# Antibody mutations against a Sphingopyxis 2'-5' RNA ligase

The target is a 2'-5' RNA ligase from an unclassified Sphingopyxis, and the sequence may represent one domain of it.

Target sequence: MEPILRYFLGFQVAADRAGWLARRLPPTGDMFAQIQPHLHHLTLCTIAETALPHPFLRQRVAAALGGDLPAAATIPFGRIVARDMGVELVTVGSVSAIRTLCESLVARLAAQGIEPLHRKPGLRPHITLGYGACVFDPVPLAWSWTPHNLVLVESHVGHRRHRVLQSWGLPPPAQGLFDFMADELPAIRRAA

Starting antibody Fv: VH: EVQLVQSGAEVKKPGSSVKVSCKASGYTFTSYVIHWVRQAPGQGLEWIGEIIPRFGKPNYNQKFKDRATLTVDKSTSTAYMELSSLRSEDTAVYYCARTNDPNEPYEAFAIWGQGTLVTVSS VL: DIQMTQSPSSVSASVGDRVTITCKASQGISNYLAWYQQKPGKSPKLLIYAAHKLASGVPSRFSDSGSGTDFTLTISSLQPEDFATYFCQQSYSLPFTFGGGTKVEIK

The predicted pose of the binder on its target:
């Protein structure tokens, strides 16, 4: 049985928030496998899947993401839900900012001949908390997350291990840099 | 008005158990975590554990894991803390407390019960 | 467990004085710090959470500075109602732990 290496761009959940999420999981049955908190992440796109390490992937991705990067985006997480094959933290409200960020990154990759795998129209932002069948009503859990540390990760599928190949700092949102403008556009800050 | 109202003072012998109640009112009981903290006379505060009322899911300070039991009754909006195998050093005021914000990872105790004195003496 | 070391254990002060109380964590706790005030025979009262956020109804003379391991509660101009014991608390990891307390007394 050969290992599968999955390469993705995304954001890692900081250890303290991941531990907090783990404490807030509903009780689950014996068939549920919780993802270790240090592996909690949001995937923007999957770049490659290989049997062996990809010796030049980091350099190609770094070339594609050179120069000024798009601003960080806020992700409006709002519920823990049971899905067919696992438990996820999912968004409530507008995801247009994180989708625009994702599309900008994908466009840069495409300009360098890198086409993400399994790409679907419109990112569905989520953090997988565990695998296995579970049944429970959605649990409210609101977290507005603005991650700045974009990572390229080599995931060792089946071995529960991530290796960060490179990271990039995303600039703050324009709204955050000029916070005084929030007083002139208060309706934009509330999704309702 | 948000309130946590605890049961009255208790005097117990070593080796026995005590069960302290904490009745919540003025808010949605299942939305906030309930914590239990004690304070021995002249001492600081010591965290016993927490319980998530929606699920009845406790997390304990390892020091108390074998002796403390945290439960809830959602129908009466009441949390309970039971401490068994009591010793004289368990003499303390026991508090229940509610978190400030159910979504805030920077947990702090915004609402406290009035405290329950438990005295353990032979 | 994360140890929270508070100093001084007591301070004598007069109304109008600036009072500072320090709290040191045995490891980094980011901004997972709260401060409480407790008067004799009463439950603790939340003053500050998330290291720097003032709880509702708490006067602006209370403030915190610091992050990581070293935190300082400041009372900029001590008032008669401020004579109490003050505790810090970390919520970075379980078990949650408190400092030993600082008693602020009338000089």
């Amino acid at each position: 049985m050969e290992p599968i290496l999955r390469y993705f761009l995304g954001f890692q959940v900081a250890a303290d928030r991941a531990g907090w999420l783990a404490r807030r999981l509903p009780p689950t049955g014996d068939m549920f496998a919780q993802i270790q908190p240090h592996l909690h992440h949001l995937t923007l796109c999957t770049i490659a899947e290989t049997a062996l390490p990809h010796p030049f992937l980091r350099q190609r991705v770094a070339a594609a993401l050179g120069g000024d990067l798009p601003a960080a985006a806020t992700i409006p997480f709002g519920r823990i839900v049971a899905r067919d094959m696992g438990v996820e933290l999912v968004t409530v409200g507008s995801v247009s900012a994180i989708r625009t960020l994702c599309e900008s990154l994908v466009a840069r990759l495409a300009a360098q001949g890198i086409e993400p795998l399994h790409r679907k129209p419109g990112l569905r932002p989520h953090i997988t908390l565990g695998y296995g069948a579970c049944v429970f009503d959605p649990v409210p859990l609101a977290w507005s997350w603005t991650p700045h540390n974009l990572v390229l990760v080599e995931s060792h599928v089946g071995h529960r291990r991530h290796r960060v190949l490179q990271s990039w700092g995303l600039p703050p949102p324009a709204q955050g840099l000029f916070d005084f403008m929030a007083d002139e556009l208060p309706a934009i800050r509330r999704a309702a | 008005e948000v309130q946590l109202v605890q049961s009255g003072a208790e005097v117990k012998k070593p080796g026995s158990s005590v069960k302290v109640s904490c009745k919540a009112s003025g808010y949605t009981f299942t939305s906030y975590v309930i914590h239990w903290v004690r304070q021995a006379p002249g001492q600081g505060l010591e965290w016993i554990g927490e319980i998530i009322p929606r699920f009845g899911k406790p997390n304990y300070n390892q020091k108390f894991k074998d002796r403390a039991t945290l439960t809830v009754d959602k129908s009466t909006s009441t949390a309970y803390m039971e401490l068994s195998s009591l010793r004289s050093e368990d003499t303390a005021v026991y508090y229940c407390a509610r978190t400030n914000d159910p979504n805030e990872p920077y947990e702090a105790f915004a609402i406290w019960g009035q405290g329950t004195l438990v005295t353990v003496s032979s | 467990d994360i140890q929270m070391t508070q100093s001084p254990s007591s301070v004598s002060a007069s109304v109008g004085d600036r009072v500072t109380i320090t709290c040191k964590a045995s490891q980094g706790i980011s901004n997972y710090l709260a401060w409480y005030q407790q008067k004799p025979g009463k439950s603790p009262k939340l003053l500050i959470y998330a290291a720097h956020k003032l709880a509702s109804g708490v006067p602006s003379r209370f403030s915190d500075s610091g992050s990581g391991t070293d935190f300082t509660l400041t009372i900029s101009s001590l008032q008669p109602e401020d004579f109490a014991t003050y505790f810090c608390q970390q919520s970075y990891s379980l078990p949650f732990t408190f400092g030993g307390g600082t008693k602020v007394e009338i000089k």

The site spans an arginine-rich helix from Ala15 to Arg24, the following loop through Pro27, and a neighboring stretch from Val139 to Trp143. Antibody residues carry H: for the heavy chain or L: for the light chain, and unprefixed residues belong to the target. Numbering is sequential along each chain.

All structures and outcomes here are computed rather than measured, so real binding may differ. Each step mutates the current lead, initially the starting antibody, and is compared with it.

## Step 1: L:Y32D

L:Y32D in CDR-L1 is predicted to be strongly damaging. L:Tyr32 lies against Asp16 and hydrogen-bonds to it, while the mutant cannot be placed reliably on the target. The starting antibody may depend on those tyrosine contacts to hold its orientation.

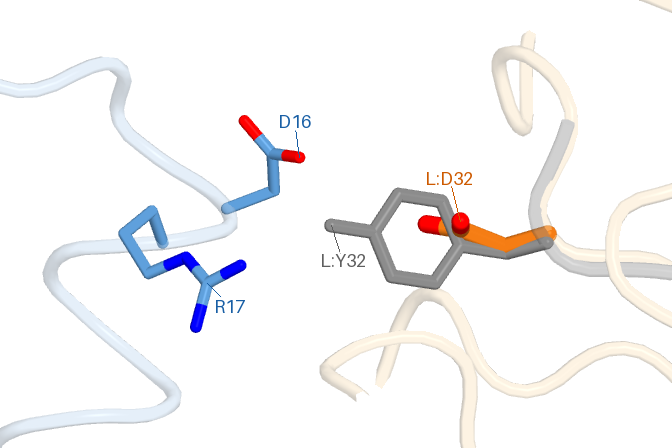
L:Y32D is overlaid on the earlier pose, with the old side chain gray, the new one orange, and target Asp16 and Arg17 blue. Here and below, any dashes link polar atoms that lie close in one sampled model; a bond that most other predictions lack is treated as absent in the text.

## Step 2: H:N103I

In CDR-H3, H:N103I is predicted to be severely damaging. H:Asn103 rests on Ala142 and hydrogen-bonds to its backbone, but no convincing complex forms with isoleucine. A branched, nonpolar side chain may be a poor neighbor for this exposed backbone.

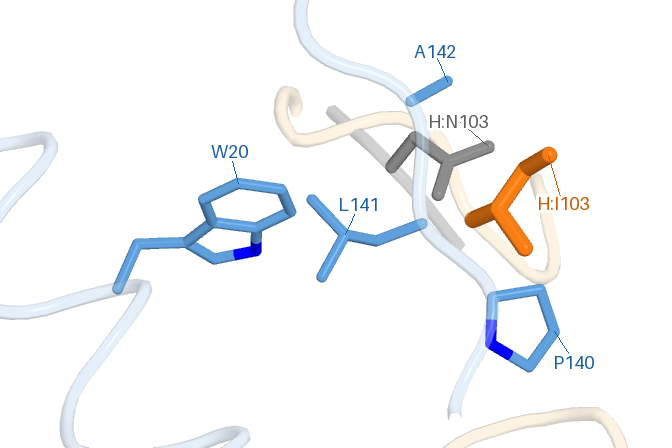
H:N103I is shown with target Trp20, Pro140, Leu141 and Ala142.

## Step 3: L:Y32F

The prediction for L:Y32F is strongly damaging. Phenylalanine keeps the ring but lacks the hydroxyl that can hydrogen-bond to Asp16, and the antibody's position becomes uncertain. This suggests that a ring alone is insufficient beside this charged end of the helix.

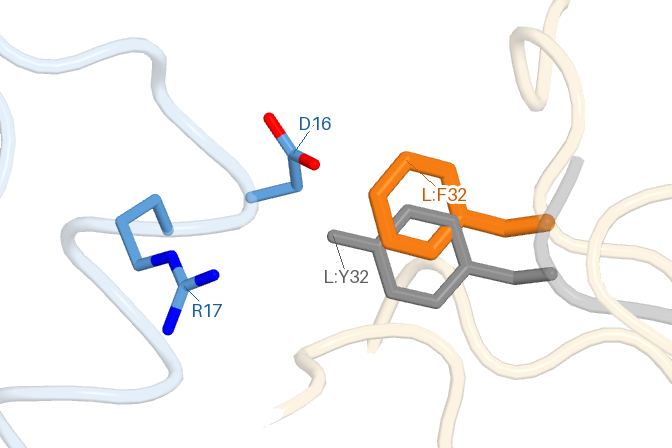
L:Y32F appears beside target Asp16 and Arg17.

## Step 4: L:L94Y

L:L94Y in CDR-L3 is predicted to be highly damaging. L:Leu94 sits against Arg23, whose long side chain offers a hydrocarbon surface as well as a charge. Tyrosine yields no dependable pose, perhaps because its rigid ring fits that surface poorly.

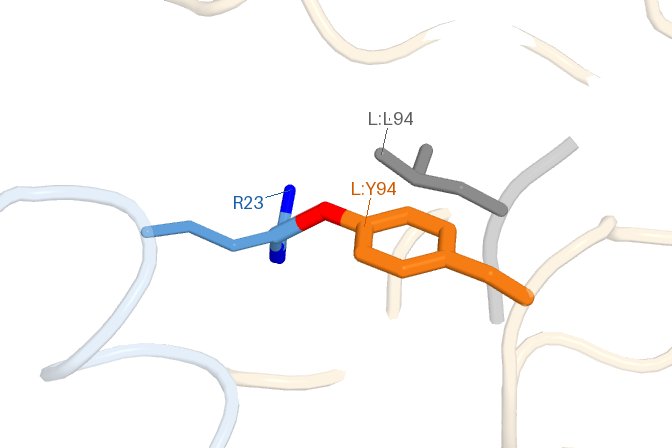
L:L94Y is shown with target Arg23.

## Step 5: H:E104M

The CDR-H3 mutation H:E104M is predicted to be damaging. Glutamate only grazes Trp20, and methionine makes similarly faint contact with Arg17 and Trp20, while H:Glu107 gains a hydrogen bond to Trp20. These contacts do not clearly explain the decline, though methionine seems to find little to pack against.

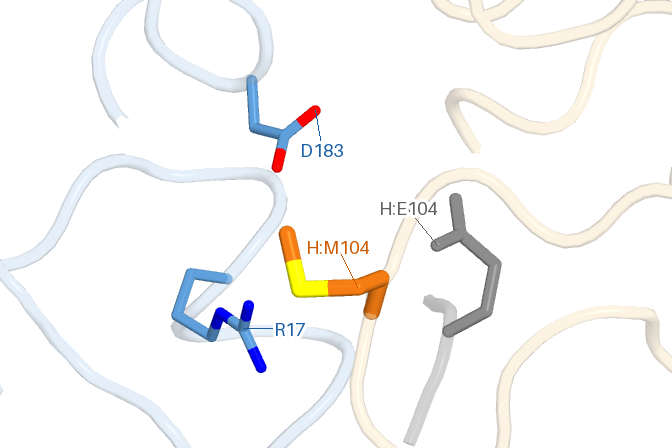
H:E104M is drawn with target Arg17 and Asp183.

## Step 6: L:L94E

L:L94E is predicted to be severely damaging. Glutamate could in principle pair with Arg23, yet replacing the leucine that leans on it leaves no credible complex. Nonpolar contact may matter more here than an opposite charge.

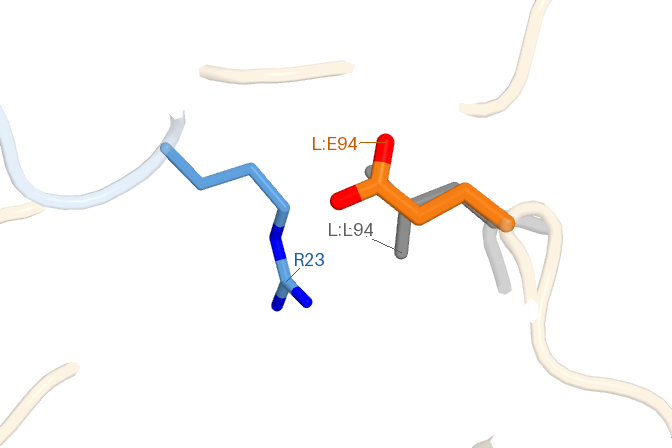
L:L94E is overlaid on the earlier pose beside target Arg23.

## Step 7: H:N103Y and H:E104D

Together, H:N103Y and H:E104D are predicted to be strongly damaging. A bulky ring replaces the asparagine bonded to the Ala142 backbone, and the acid that skims Trp20 is shortened. The resulting pose is unreliable. Crowding at the loop tip is plausible, but neither mutation can be blamed individually.

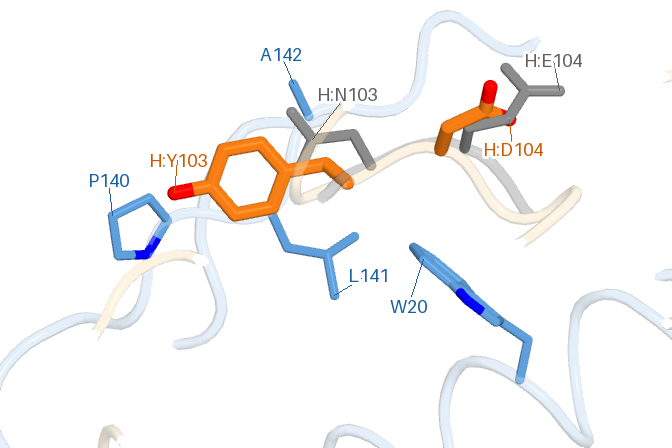
H:N103Y and H:E104D are overlaid on the earlier pose with target Trp20, Pro140, Leu141 and Ala142.

## Step 8: L:L94W

A highly damaging effect is predicted for L:L94W. With tryptophan replacing the leucine against Arg23, the antibody finds no settled placement. As with tyrosine, an aromatic ring may be too large for this spot.

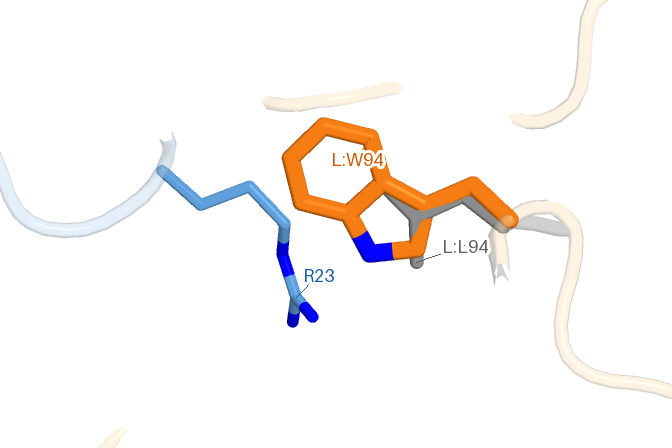
L:L94W is superimposed on the earlier pose next to target Arg23.

## Step 9: H:N59R

H:N59R in CDR-H2 is predicted to be severely damaging. H:Asn59 just reaches Arg23, and the mutant gives no trustworthy complex. A longer, positive side chain could repel Arg23 or compete for the antibody acids that pair with it.

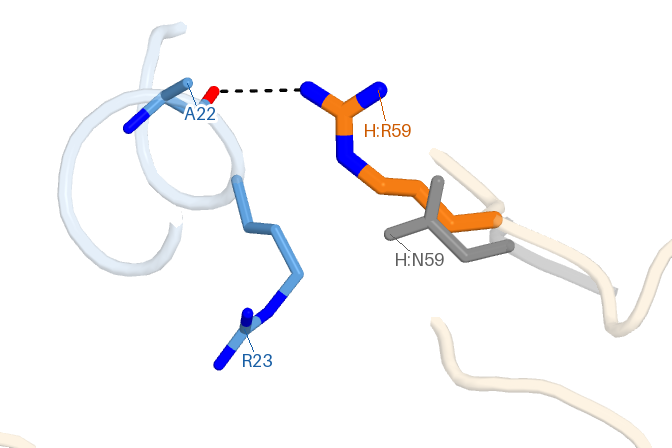
H:N59R is shown near target Ala22 and Arg23.

## Step 10: H:N100V

In CDR-H3, H:N100V is predicted to be tolerated, with essentially no change. Neither asparagine nor valine makes lasting contact with the target, which probably accounts for the indifference. H:Glu107 gains a hydrogen bond to Trp20 without evident benefit, and the mutation is not kept.

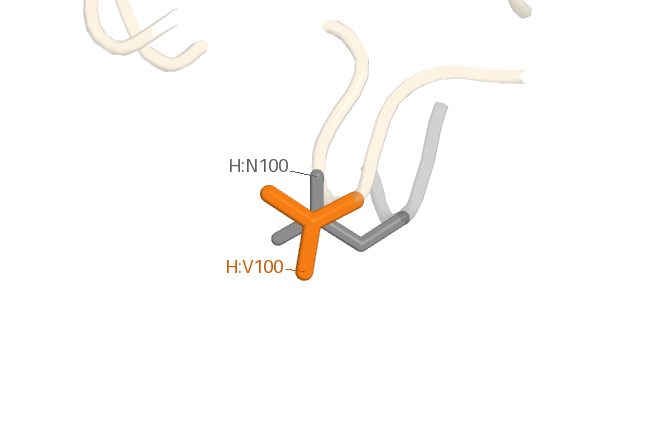
H:N100V is shown with no target residue close enough to draw.

## Step 11: L:L94G

L:L94G is predicted to be strongly damaging. Glycine removes the side chain that supports Arg23 and may loosen the loop, and the complex becomes poorly defined. Alongside the aromatic and acidic replacements, this points to a need for a medium-sized aliphatic residue.

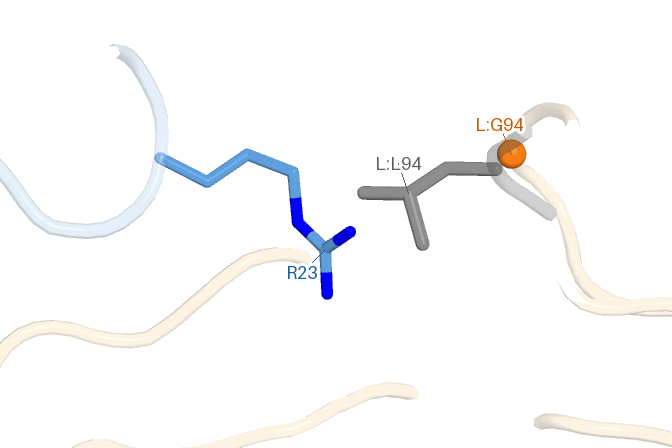
L:L94G is laid onto the earlier pose with target Arg23.

## Step 12: H:V33D

H:V33D in CDR-H1 is predicted to be advantageous. Where valine only brushes Arg24, aspartate forms a salt bridge with it. Elsewhere, H:Arg54 gains packing against Val139 and H:Glu104 pairs with Arg17. The benefit probably comes from giving Arg24 an opposite charge without adding bulk. This variant becomes the current lead.

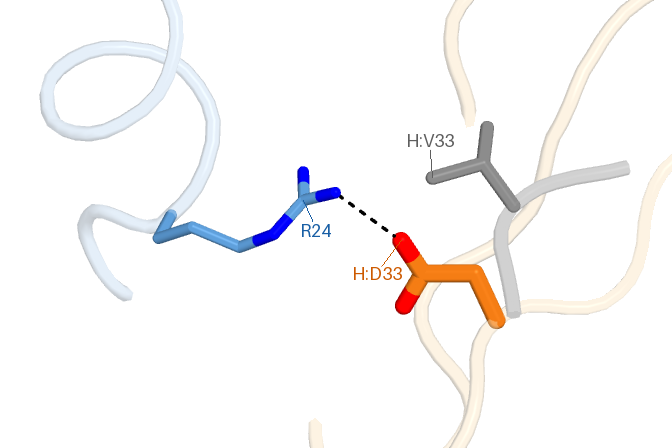
H:V33D is shown beside target Arg24.

## Step 13: H:E104R and L:Y49P

The combination of H:E104R and L:Y49P is predicted to be highly damaging. The glutamate now paired with Arg17 becomes a positive residue, and no reliable pose emerges. L:Tyr49 has no persistent target contact, but proline could distort the framework there. Repulsion, distortion or both may be responsible.

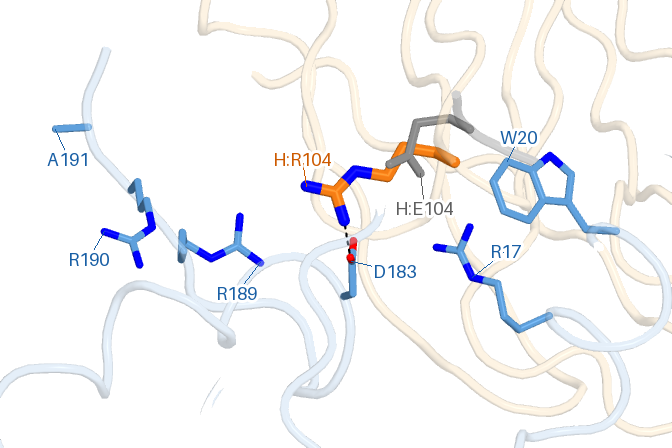
H:E104R is drawn with target Arg17, Trp20, Asp183, Arg189, Arg190 and Ala191.

## Step 14: H:E50W and H:E104L

H:E50W in CDR-H2, made with H:E104L, is predicted to be severely damaging. In the current lead, H:Glu50 forms a salt bridge with Arg23 and H:Glu104 with Arg17. Neither replacement can do so, and the antibody's placement is uncertain. Lost charge pairing and tryptophan's bulk are plausible causes that this step cannot separate.

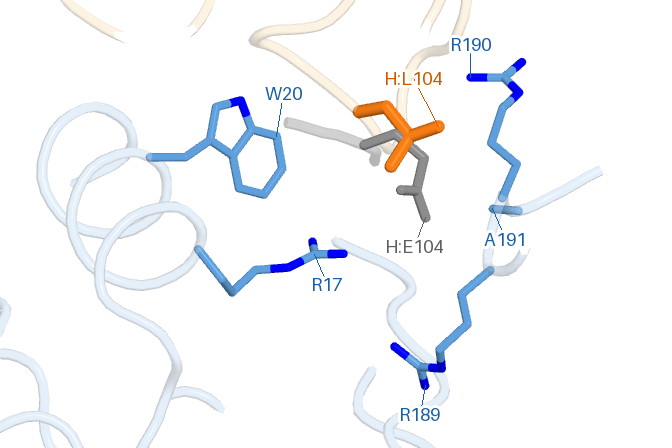
H:E104L is overlaid on the earlier pose with target Arg17, Trp20, Arg189, Arg190 and Ala191.

## Step 15: H:P53A and L:Y32D

Pairing H:P53A in CDR-H2 with L:Y32D is predicted to be advantageous. Neither proline nor alanine steadily touches the target. L:Asp32 loses tyrosine's hydrogen bond to Asp16 and stays against that residue despite their like charges, but it forms a salt bridge with Arg17.

The pose shifts, bringing H:Tyr106 against Arg17 and L:Tyr92 against Asp16. Arg17 loses its salt bridge with H:Glu104 and a backbone hydrogen bond with H:Asn103, while H:Arg54 leaves Val139.

Since L:Y32D alone is predicted to be strongly damaging in the starting antibody, its effect appears to depend on H:Asp33, H:Ala53 or both. Neither new mutation earns sole credit, and both join the current lead.

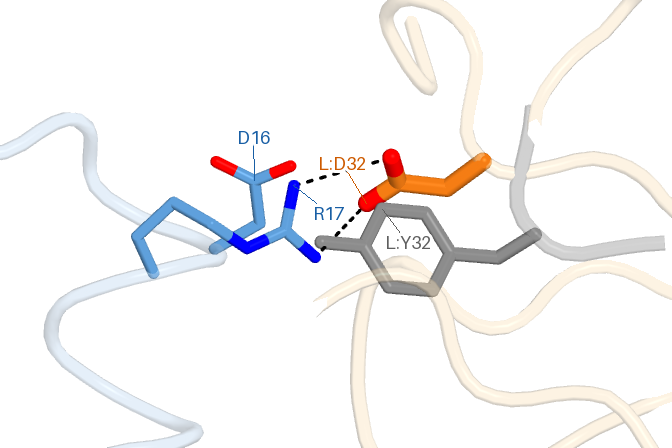
L:Y32D is shown with target Asp16 and Arg17.

## Step 16: H:E50D and L:Y92F

H:E50D with the CDR-L3 mutation L:Y92F is predicted to be damaging. The shorter H:Asp50 loses the salt bridge to Arg23, whereas L:Phe92 preserves the packing against Asp16. H:Asn59 gains contact with Arg23, and H:Arg54 loses contact with Pro140. The acid's reduced reach is the likelier cause, although it is not tested alone. Neither mutation is retained.

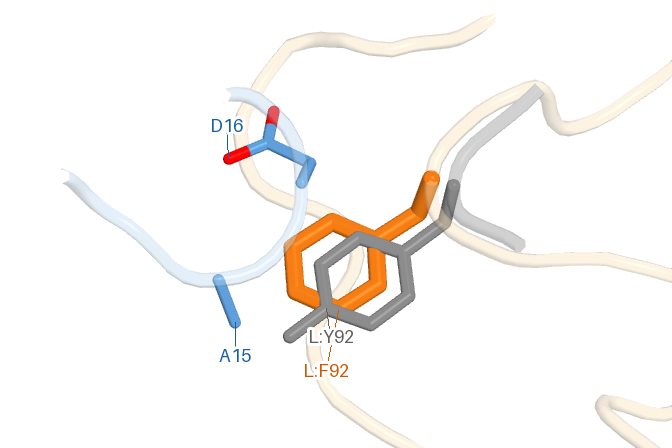
L:Y92F appears with target Ala15 and Asp16.

## Step 17: H:E104G

H:E104G is predicted to be advantageous. In the current lead the glutamate makes only glancing contact with Trp20, whereas glycine forms a backbone hydrogen bond to it. As the pose shifts, H:Ile52 settles against Arg24, H:Asn59 against Arg23 and H:Asn103 against Pro140. Packing is lost between H:Asn103 and Ala142, and between H:Tyr106 and Arg17. Glycine's small size and flexibility may let the loop approach Trp20 in a way longer residues hinder. The mutation is carried forward.

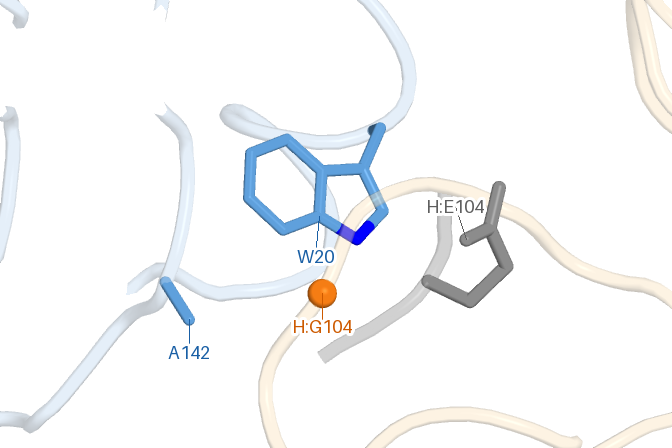
H:E104G is shown with target Trp20 and Ala142.

## The design with H:V33D, H:P53A, H:E104G and L:Y32D

The best design overall carries these four mutations, which together are predicted to be strongly advantageous relative to the start.

Final antibody Fv: VH: EVQLVQSGAEVKKPGSSVKVSCKASGYTFTSYDIHWVRQAPGQGLEWIGEIIARFGKPNYNQKFKDRATLTVDKSTSTAYMELSSLRSEDTAVYYCARTNDPNGPYEAFAIWGQGTLVTVSS VL: DIQMTQSPSSVSASVGDRVTITCKASQGISNDLAWYQQKPGKSPKLLIYAAHKLASGVPSRFSDSGSGTDFTLTISSLQPEDFATYFCQQSYSLPFTFGGGTKVEIK

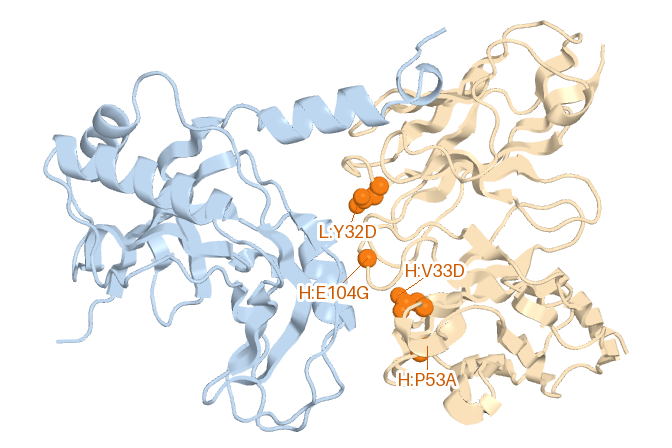
The whole final complex shows the target in pale blue, the antibody in pale orange, and side chains that differ from the start as orange spheres.

## What this target wants from a binder

The predictions favor acids placed to meet the helix arginines. H:Asp33 pairs with Arg24, H:Glu50 with Arg23, and H:Glu107 with both. H:Glu50 appears to need its full length. L:Asp32 pairs with Arg17, but is favored only in designs that also carry H:Asp33 and H:Ala53.

Around these charges, the modelled interface relies on close packing. A medium aliphatic side chain, L:Leu94, is preferred against Arg23 over every replacement tried. H:Ile52 meets Arg24, L:Tyr92 meets Asp16, and the aromatic H:Phe55 covers Pro26, Pro27 and Val139, while H:Lys57 hydrogen-bonds to the Arg23 and Leu25 backbone. In CDR-H3, a compact tip is favored: H:Asn103 bonds backbone to backbone with Ala142, H:Gly104 bonds to Trp20, and H:Pro105 nestles against Arg17, Trp20 and Trp143. Several of these residues are never varied, so their importance is inferred from contacts alone.

The predictions argue against aromatic, acidic or glycine replacements for L:Leu94, arginine in place of H:Asn59, and phenylalanine in place of L:Tyr32. They also discourage bulky hydrophobic residues at H:103 and H:104, though part of that evidence comes from paired mutations.